# Mutating a nanobody against a Bacillota flavodoxin

The binder, a 118-residue nanobody, covers a surface of flavodoxin from Bacillota made up of helices, a short strand and neighbouring loops. All structures and outcomes here come from computational prediction, and none has been confirmed by experiment.

Target sequence: MKSIIIYTTRYGCTAEVARRIQKELGDECTIIDIKKESVPLLDTFDTVILGGSIYIGKVQKEMTLFCTTNLEQLLTKKIGLYISAGAQTQEECYKELLGAFPSELHAHATTKNVLGYAFSFDKMRFFDKLIMKKIKGNAVNTATYFEERIAQFAKGITAGTTYNETSQAF

Starting binder: QVQLQESGGGLVQPGGSLRLSCAASGSIFNILAMGWYRQVPGKERELVATIYSNGATVFADSARGRFTISRGNAKNTVYLQMNNLKPEDTAVYYCWSEIFTGNVIRTWGQGTQVTVSS

A model of the two together, with the target as the first chain:
């Protein structure tokens, strides 16, 4: 299996998730920050993992453009989809995941999930910032990495058929 | 926590129509996609159609133009209307759903046989 992880990131959460997926997959996994590097020709990769960070409810435009421009080729590959969510509730996080990628990729993907969470204090209104400082003590940007989900996501890519099974909700 | 029950399969002549139904029950709060896969014996399951919670639909090329997928309003039920059926549409059709509970989980129904016999 020769794989590539192509991601966008604003605060580094999506990049760290990519590194953790790479660690789980092993040697033949290339990582590309689409905002900093040219994406190599996809012809030599059988697996493409797409990772988006969510900013103001939407994935960054570079990911959207990449997906729409390359959709036909991507649909010939094994696909994994993930995001670093910005929303606070699980339902909103799934809506962010659904909206981050074309529906054709969602239907085609072998595995998908919300693998991290990035909290951006800087985007809060002034009074919300004051309330949050009182509750949390200090204003910080935070990142959470969902280790179990990352492992299951990587297993899904290597096994070739994950999340086809019933009852992981149990 | 989610159970899926298919109905509407059966035997039909080429060119005929069938309507499959799939009803979801249980912890249906977070069902964000429902759809259909089919499986011919000896082959892997393949996508037929999906409908997402935002209303978007996706069809396999073999189904596009002949099949439609829709959701019941007050119920977590999905319908697959299959028109102009061909012998190659013969398969076991599985309802499936995507559920988000902190993980993305797929749940499958038991399957319903569709046979298109010339």
């Amino acid at each position: 299996m020769k794989s590539i992880i192509i991601y966008t990131t604003r605060y580094g959460c999506t990049a760290e998730v990519a590194r953790r997926i790479q660690k789980e997959l092993g040697d033949e996994c290339t990582i590309i920050d689409i905002k900093k590097e040219s994406v190599p020709l996809l012809d030599t990769f059988d697996t493409v993992i797409l990772g988006g960070s969510i900013y103001i409810g939407k994935v960054q435009k570079e990911m959207t453009l990449f997906c729409t421009t390359n959709l036909e080729q991507l649909l010939t590959k094994k696909i994994g989809l993930y995001i670093s969510a910005g929303a606070q509730t699980q339902e909103e996080c799934y809506k962010e995941l659904l909206g981050a990628f074309p529906s054709e990729l969602h239907a085609h993907a072998t595995t998908k999930n919300v693998l991290g969470y990035a909290f951006s204090f800087d985007k809060m209104r002034f009074f919300d910032k004051l309330i949050m400082k009182k509750i949390k003590g200090n204003a910080v940007n935070t990142a959470t990495y969902f280790e179990e989900r990352i492992a299951q996501f990587a297993k899904g890519i290597t096994a070739g058929t994950t999340y086809n099974e019933t009852s992981q909700a149990f | 926590q989610v159970q899926l029950q298919e109905s509407g399969g059966g035997l039909v002549q080429p060119g005929g129509s069938l309507r499959l139904s799939c009803a979801a029950s249980g912890s249906i709060f977070n069902i964000l996609a429902m759809g259909w896969y089919r499986q011919v014996p000896g082959k892997e399951r393949e996508l037929v159609a999906t409908i997402y919670s935002n209303g978007a639909t996706v069809f396999a090329d073999s189904a596009r133009g002949r099949f439609t997928i829709s959701r019941g309003n007050a119920k977590n039920t999905v319908y697959l209307q299959m028109n102009n059926l061909k012998p190659e549409d013969t398969a076991v059709y599985y309802c499936w759903s995507e559920i988000f509970t902190g993980n993305v989980i797929r749940t499958w129904g038991q399957g319903t046989q569709v046979t298109v016999s010339s």

Residues are numbered sequentially along each chain, not by an antibody scheme. Each variant is built on and compared with the running best, initially the starting binder, and its mutations are carried forward only where stated.

## I105S

If the binder undergoes I105S, its complex with the target is predicted to form about as readily. This CDR3 isoleucine has no stable contact, and serine only grazes target Y163. Binder N103 loses its hydrogen bond to target Q152 at no evident cost.

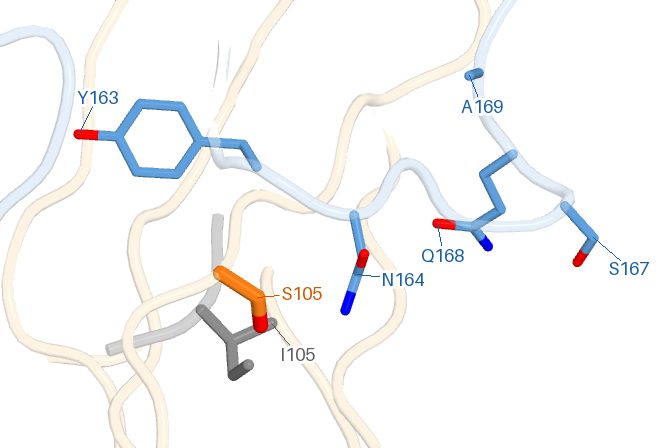
I105S near target Y163 and N164, with the old side chain gray, the new one orange and target residues blue. Each close-up shows one of several predicted models, with close polar atoms joined by dashes; the text counts only contacts that most of the models share.

## V58N

What V58N does to predicted binding is weaken it sharply. In CDR2, valine rests against S103 and A107 on a target helix, whereas the asparagine variant cannot be placed reliably. A polar amide may be a poor match for this small patch.

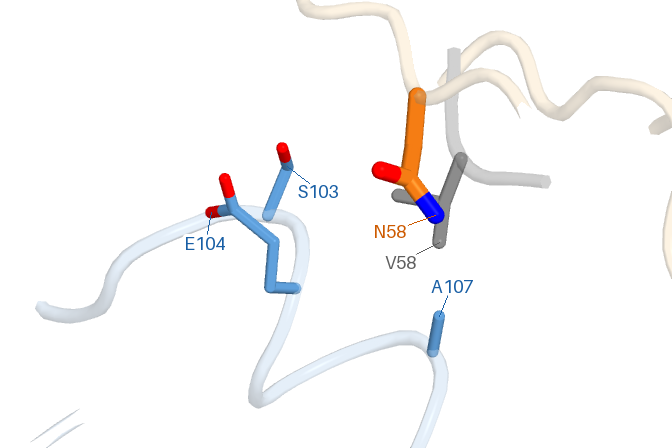
V58N beside target S103, E104 and A107.

## Y52S + V58Y

Relative to the running best, Y52S + V58Y is predicted to disfavor complex formation. Binder Y52, in CDR2, lies against target L98, S103 and H106 and hydrogen-bonds to the A107 backbone, next to the patch under binder V58. The variant has no dependable pose, perhaps through loss of the ring at 52, crowding at 58, or both.

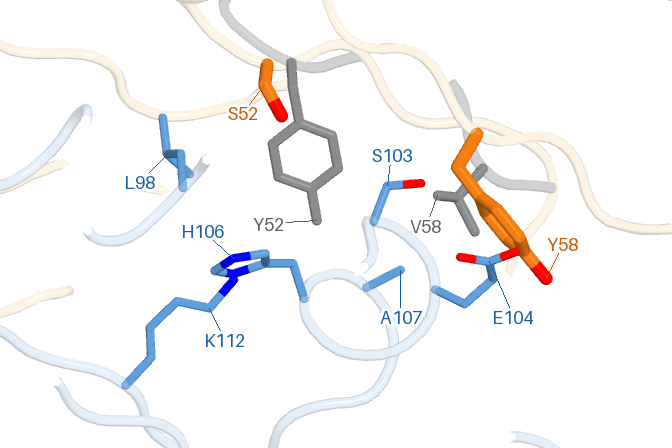
Y52S + V58Y with target L98, S103, H106 and A107.

## L32R + F100R

The short version for L32R + F100R: worse predicted binding. Binder L32 (CDR1) and F100 (CDR3) both lean on target Y94, and F100 also meets target Q90. With the arginines, placement becomes uncertain, possibly because charged groups replace nonpolar contacts around that ring.

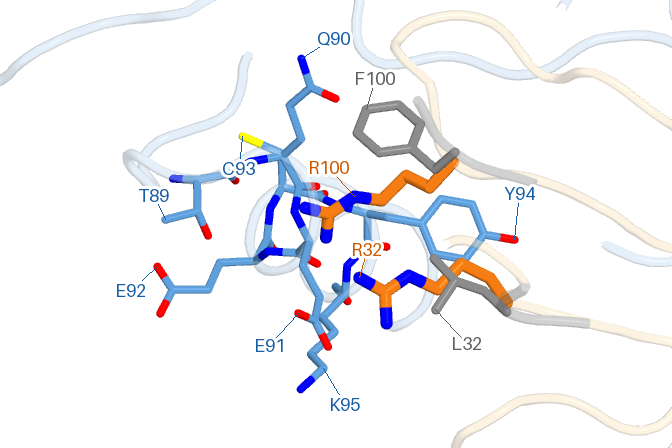
L32R + F100R laid onto the earlier design's pose, near target Q90, E91 and Y94.

## V58P

V58P is worth a look, because it hardly moves predicted binding. Proline keeps valine's contacts with target S103 and A107, suggesting that a compact, nonpolar side chain suffices. Elsewhere, binder Y52 gains a hydrogen bond to the target H106 backbone, while binder R106 leaves target Y163.

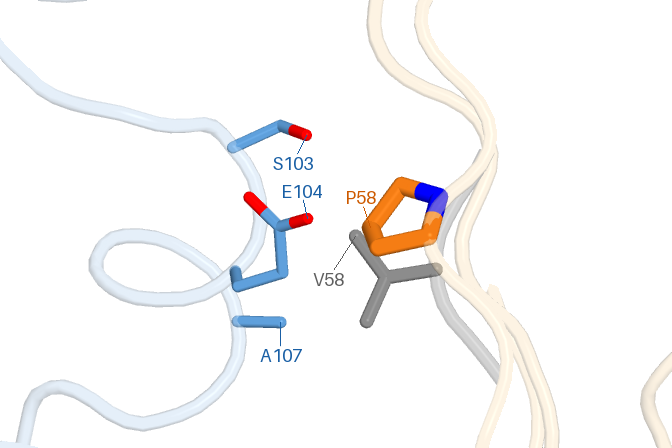
V58P beside target S103, E104 and A107.

## V58T

Note on V58T: predicted binding goes down. Valine's fit against target S103 and A107 gives way to an uncertain pose. Threonine has nearly the same shape but swaps a methyl for a hydroxyl, so polarity is the likely problem.

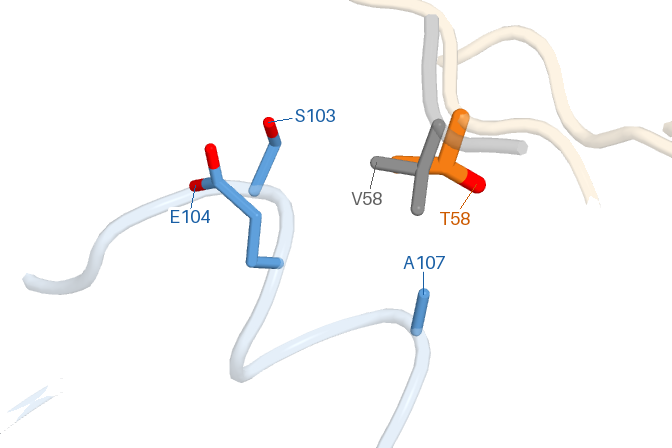
V58T beside target S103, E104 and A107.

## G102D

With G102D, the complex is expected to form more readily. This CDR3 glycine hydrogen-bonds through its backbone to target Q90 and R149. Aspartate's backbone bonds to target N113 and R149, and its carboxylate adds a salt bridge with R149, a plausible source of the gain.

Binder T101 gains a backbone hydrogen bond to target Q90, and binder R106 bonds to the target A109 backbone, while binder N103 loses its bond to target Q152. This variant becomes the running best.

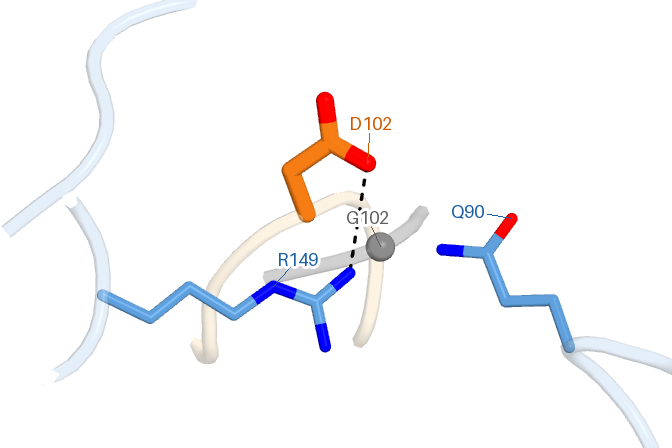
G102D with target Q90 and R149.

## F29Y + N103Y

What F29Y + N103Y does to modelled binding is leave it much as it is. Position 29, in CDR1, makes no lasting contact with either side chain. In CDR3, position 103 trades a hydrogen bond to target N113 for packing against target E148, R149 and Q152, perhaps an even exchange.

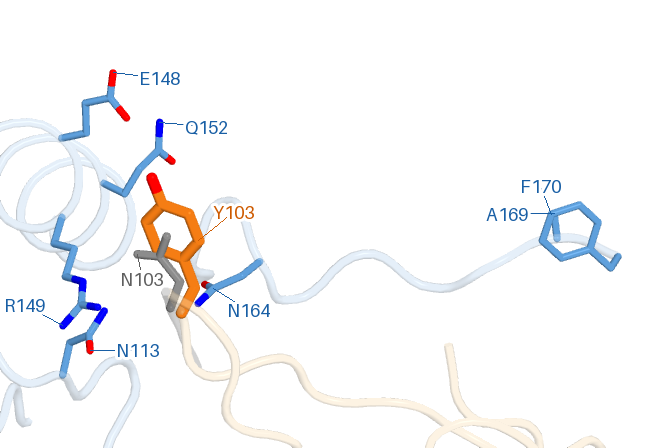
N103Y among target N113, E148, R149 and Q152.

## Y52P

Relative to the running best, Y52P seems to disfavor complex formation in the prediction. Proline only brushes target S103, giving up tyrosine's contacts with L98, H106 and A107. The binder repositions, and its A56 gains a backbone hydrogen bond to target S103, which apparently cannot make up for the ring.

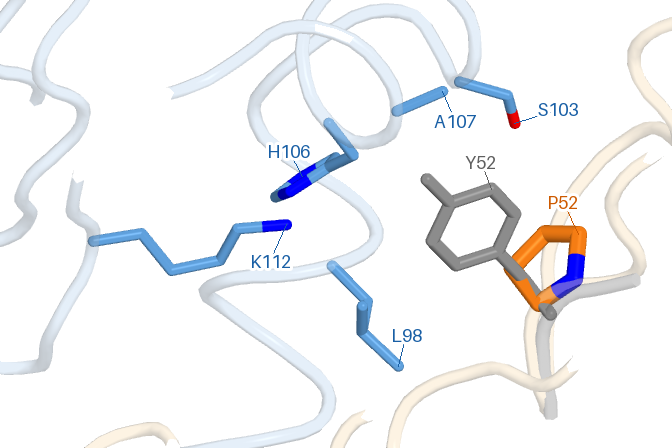
Y52P with target L98, S103, H106 and A107.

## D102W

In short, D102W gives worse computed binding. Tryptophan keeps the backbone hydrogen bond to target R149 and lies against Q152, but loses the salt bridge and the bond to target N113. Those losses seem to outweigh the new packing, including that of binder Q110 on target Q168.

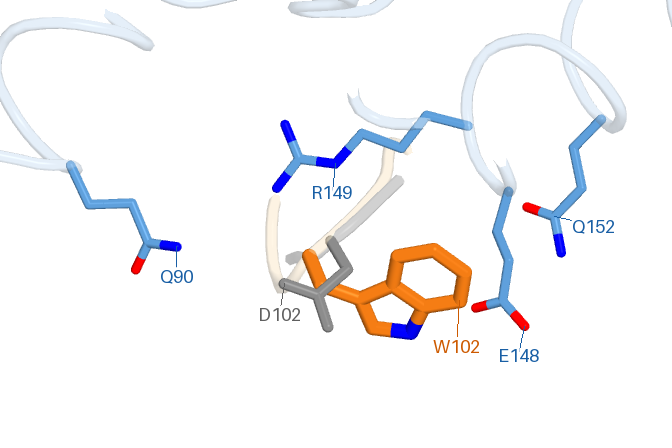
D102W with target Q90, E148, R149 and Q152.

## L32F + Y52F

L32F + Y52F is worth a look, because it improves predicted binding. Position 32 leaves target Y94 for L97, L98, H106 and K112. Binder F52 loses tyrosine's hydrogen bond but sits against target L98, S103, H106 and A107. Binder F100 parts from target Q90 and V114, and binder R106 from the target A109 backbone.

Fuller nonpolar cover around target L98 and H106 may explain the gain, though neither mutation is tested alone. Both enter the running best.

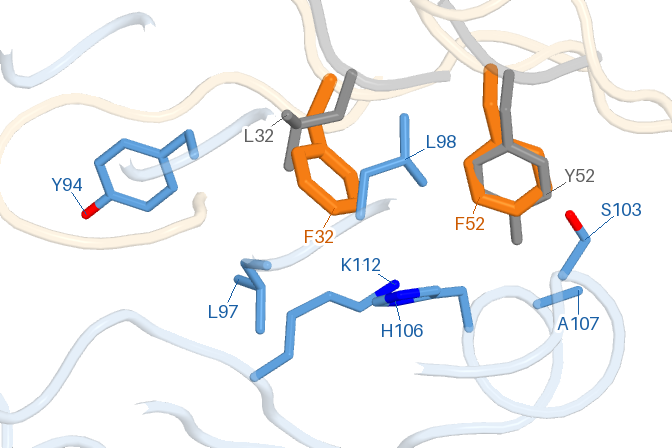
L32F + Y52F with target Y94, L97, L98, H106 and K112.

## F52L + T107Y

Note on F52L + T107Y: modelled binding drops. Leucine still meets target L98, S103 and H106 but no longer reaches A107, while binder position 107, in CDR3, has no stable contact before or after. Reduced coverage at 52 is a plausible cause, but it is not isolated.

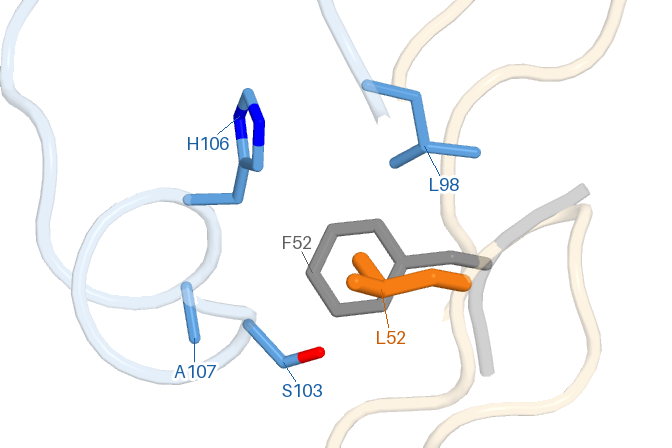
F52L with target L98, S103, H106 and A107.

## F52W + I105P

If the binder undergoes F52W + I105P, the complex is predicted to form far less readily. In the running best, F52 covers the patch around target L98 and I105 touches target E165; the variant yields no trustworthy pose. Tryptophan may be too bulky, or proline may distort CDR3.

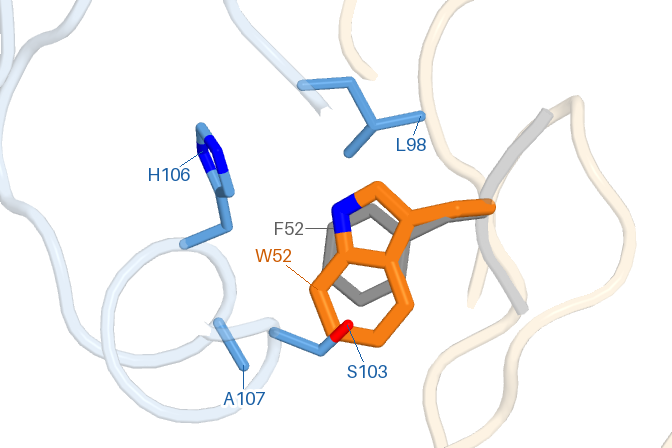
F52W laid onto the earlier design's pose, with target L98, S103, H106 and A107.

## D102V

The predicted effect of D102V on binding is to weaken it. Valine retains the backbone hydrogen bond to target N113 and touches E148, but loses the salt bridge and backbone bond to R149. Binder T101 also loses its bond to target Q90. As with tryptophan, removing the negative charge appears costly.

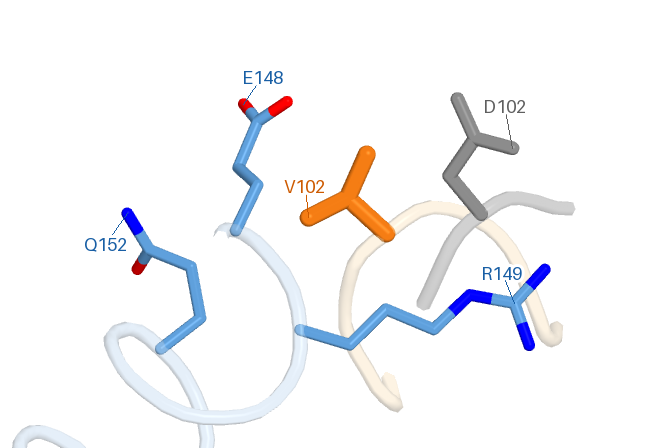
D102V with target E148, R149 and Q152.

## V58Q + F100W

Relative to the running best, V58Q + F100W is predicted to strongly disfavor complex formation. Glutamine gives up valine's hold on target S103 and A107. Position 100, previously against target E91 and Y94, now meets Q90, Y94, V114 and R149 and hydrogen-bonds to N113.

The binder shifts, its F32 leaving target L97, L98 and H106 for Q90, E91 and Y94. Uncovering that patch may outweigh tryptophan's new contacts, and either mutation could drive the move.

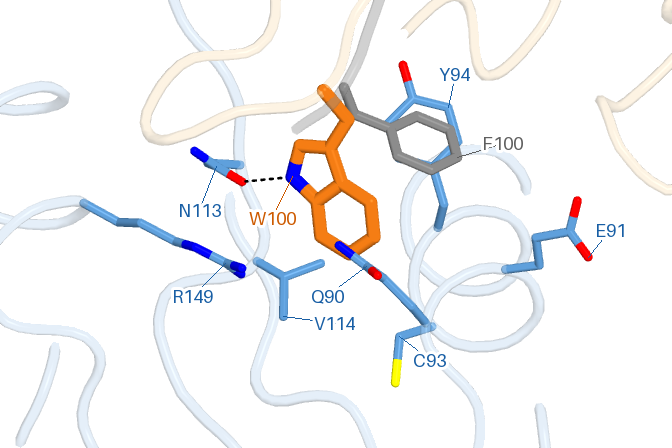
F100W with target Q90, Y94, N113, V114 and R149.

## I99T + I105V

The short version for I99T + I105V: much better predicted binding. Within CDR3, position 99 has no persistent contact in either form, and position 105 exchanges packing on target E165 for a light touch on N164 and T166. Binder F100 settles against target N113, and binder D102 against target E148 and R149. Backbone hydrogen bonds from binder T101 to target Q90 and from binder D102 to target R149 disappear.

The loop may seat better, but the contacts do not explain so large a gain. Both mutations are carried forward.

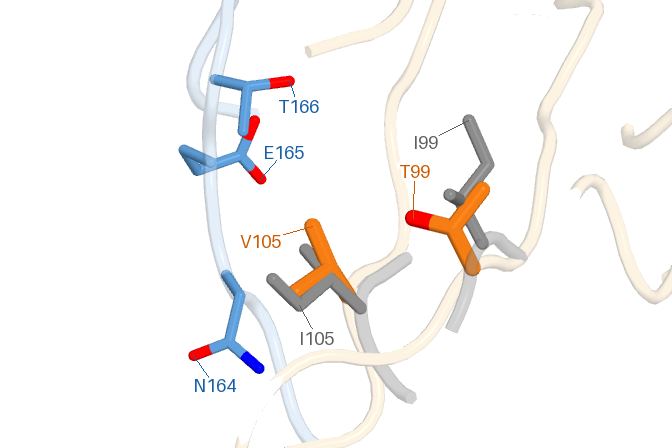
I99T + I105V with target N164, E165 and T166.

## E98Y + T101K

E98Y + T101K deserves a look, because it severely impairs computed binding. In CDR3, E98 forms a salt bridge with target K112, and T101 a backbone hydrogen bond to target N113. The variant cannot be positioned with confidence. Removing an acid and adding a lysine may both be unfavorable near target K112.

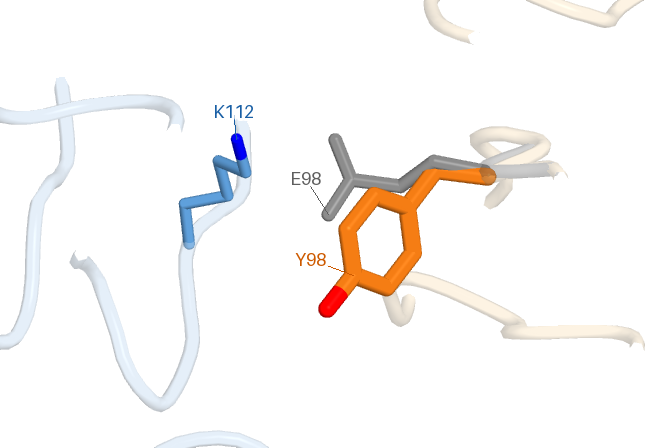
E98Y laid onto the earlier design's pose, with target K112.

## F52Q + N103L

Note on F52Q + N103L: predicted binding falls steeply. Glutamine keeps contact with target L98 and S103 but not H106 or A107, while leucine stays against target Q152 without asparagine's hydrogen bond to N164. CDR3 contacts also rearrange, with binder D102 no longer packing against target E148 and R149, though it regains its backbone bond to R149. Losing the ring at 52 probably contributes, but the two effects are not separated.

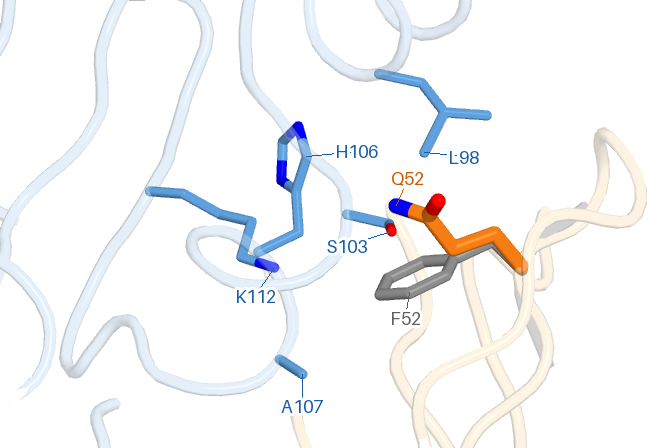
F52Q with target L98, S103, H106 and A107.

## L32F + Y52F + I99T + G102D + I105V

The best design overall combines these five mutations. It is predicted to bind far better than the starting binder, and its interface is modelled with confidence.

Final binder: QVQLQESGGGLVQPGGSLRLSCAASGSIFNIFAMGWYRQVPGKERELVATIFSNGATVFADSARGRFTISRGNAKNTVYLQMNNLKPEDTAVYYCWSETFTDNVVRTWGQGTQVTVSS

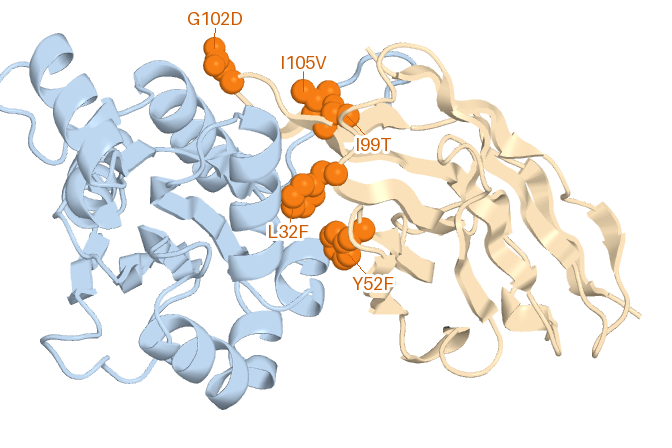
The whole final complex, with the target pale blue, the binder pale orange and side chains that differ from the start as orange spheres.

## What this target wants from a binder

On the helical patch formed by target L97, L98, S103, H106 and A107, the predictions favor phenylalanines at binder positions 32 and 52 and a compact, nonpolar valine or proline at 58. Nearby they favor acids facing the target's basic residues: binder D102 opposite R149 and, on less direct evidence, binder E98 opposite K112. Binder F100 covers target Y94, K112 and N113. The smaller T99 and V105 are favored as a pair in CDR3, despite little direct contact.

The predictions disfavor polar side chains at 58, proline at 52, and valine or tryptophan in place of D102. Serine, leucine, glutamine and tryptophan at 52, and arginines at 32 and 100, also appear in poorer variants, though only in paired mutations, so their individual costs remain uncertain.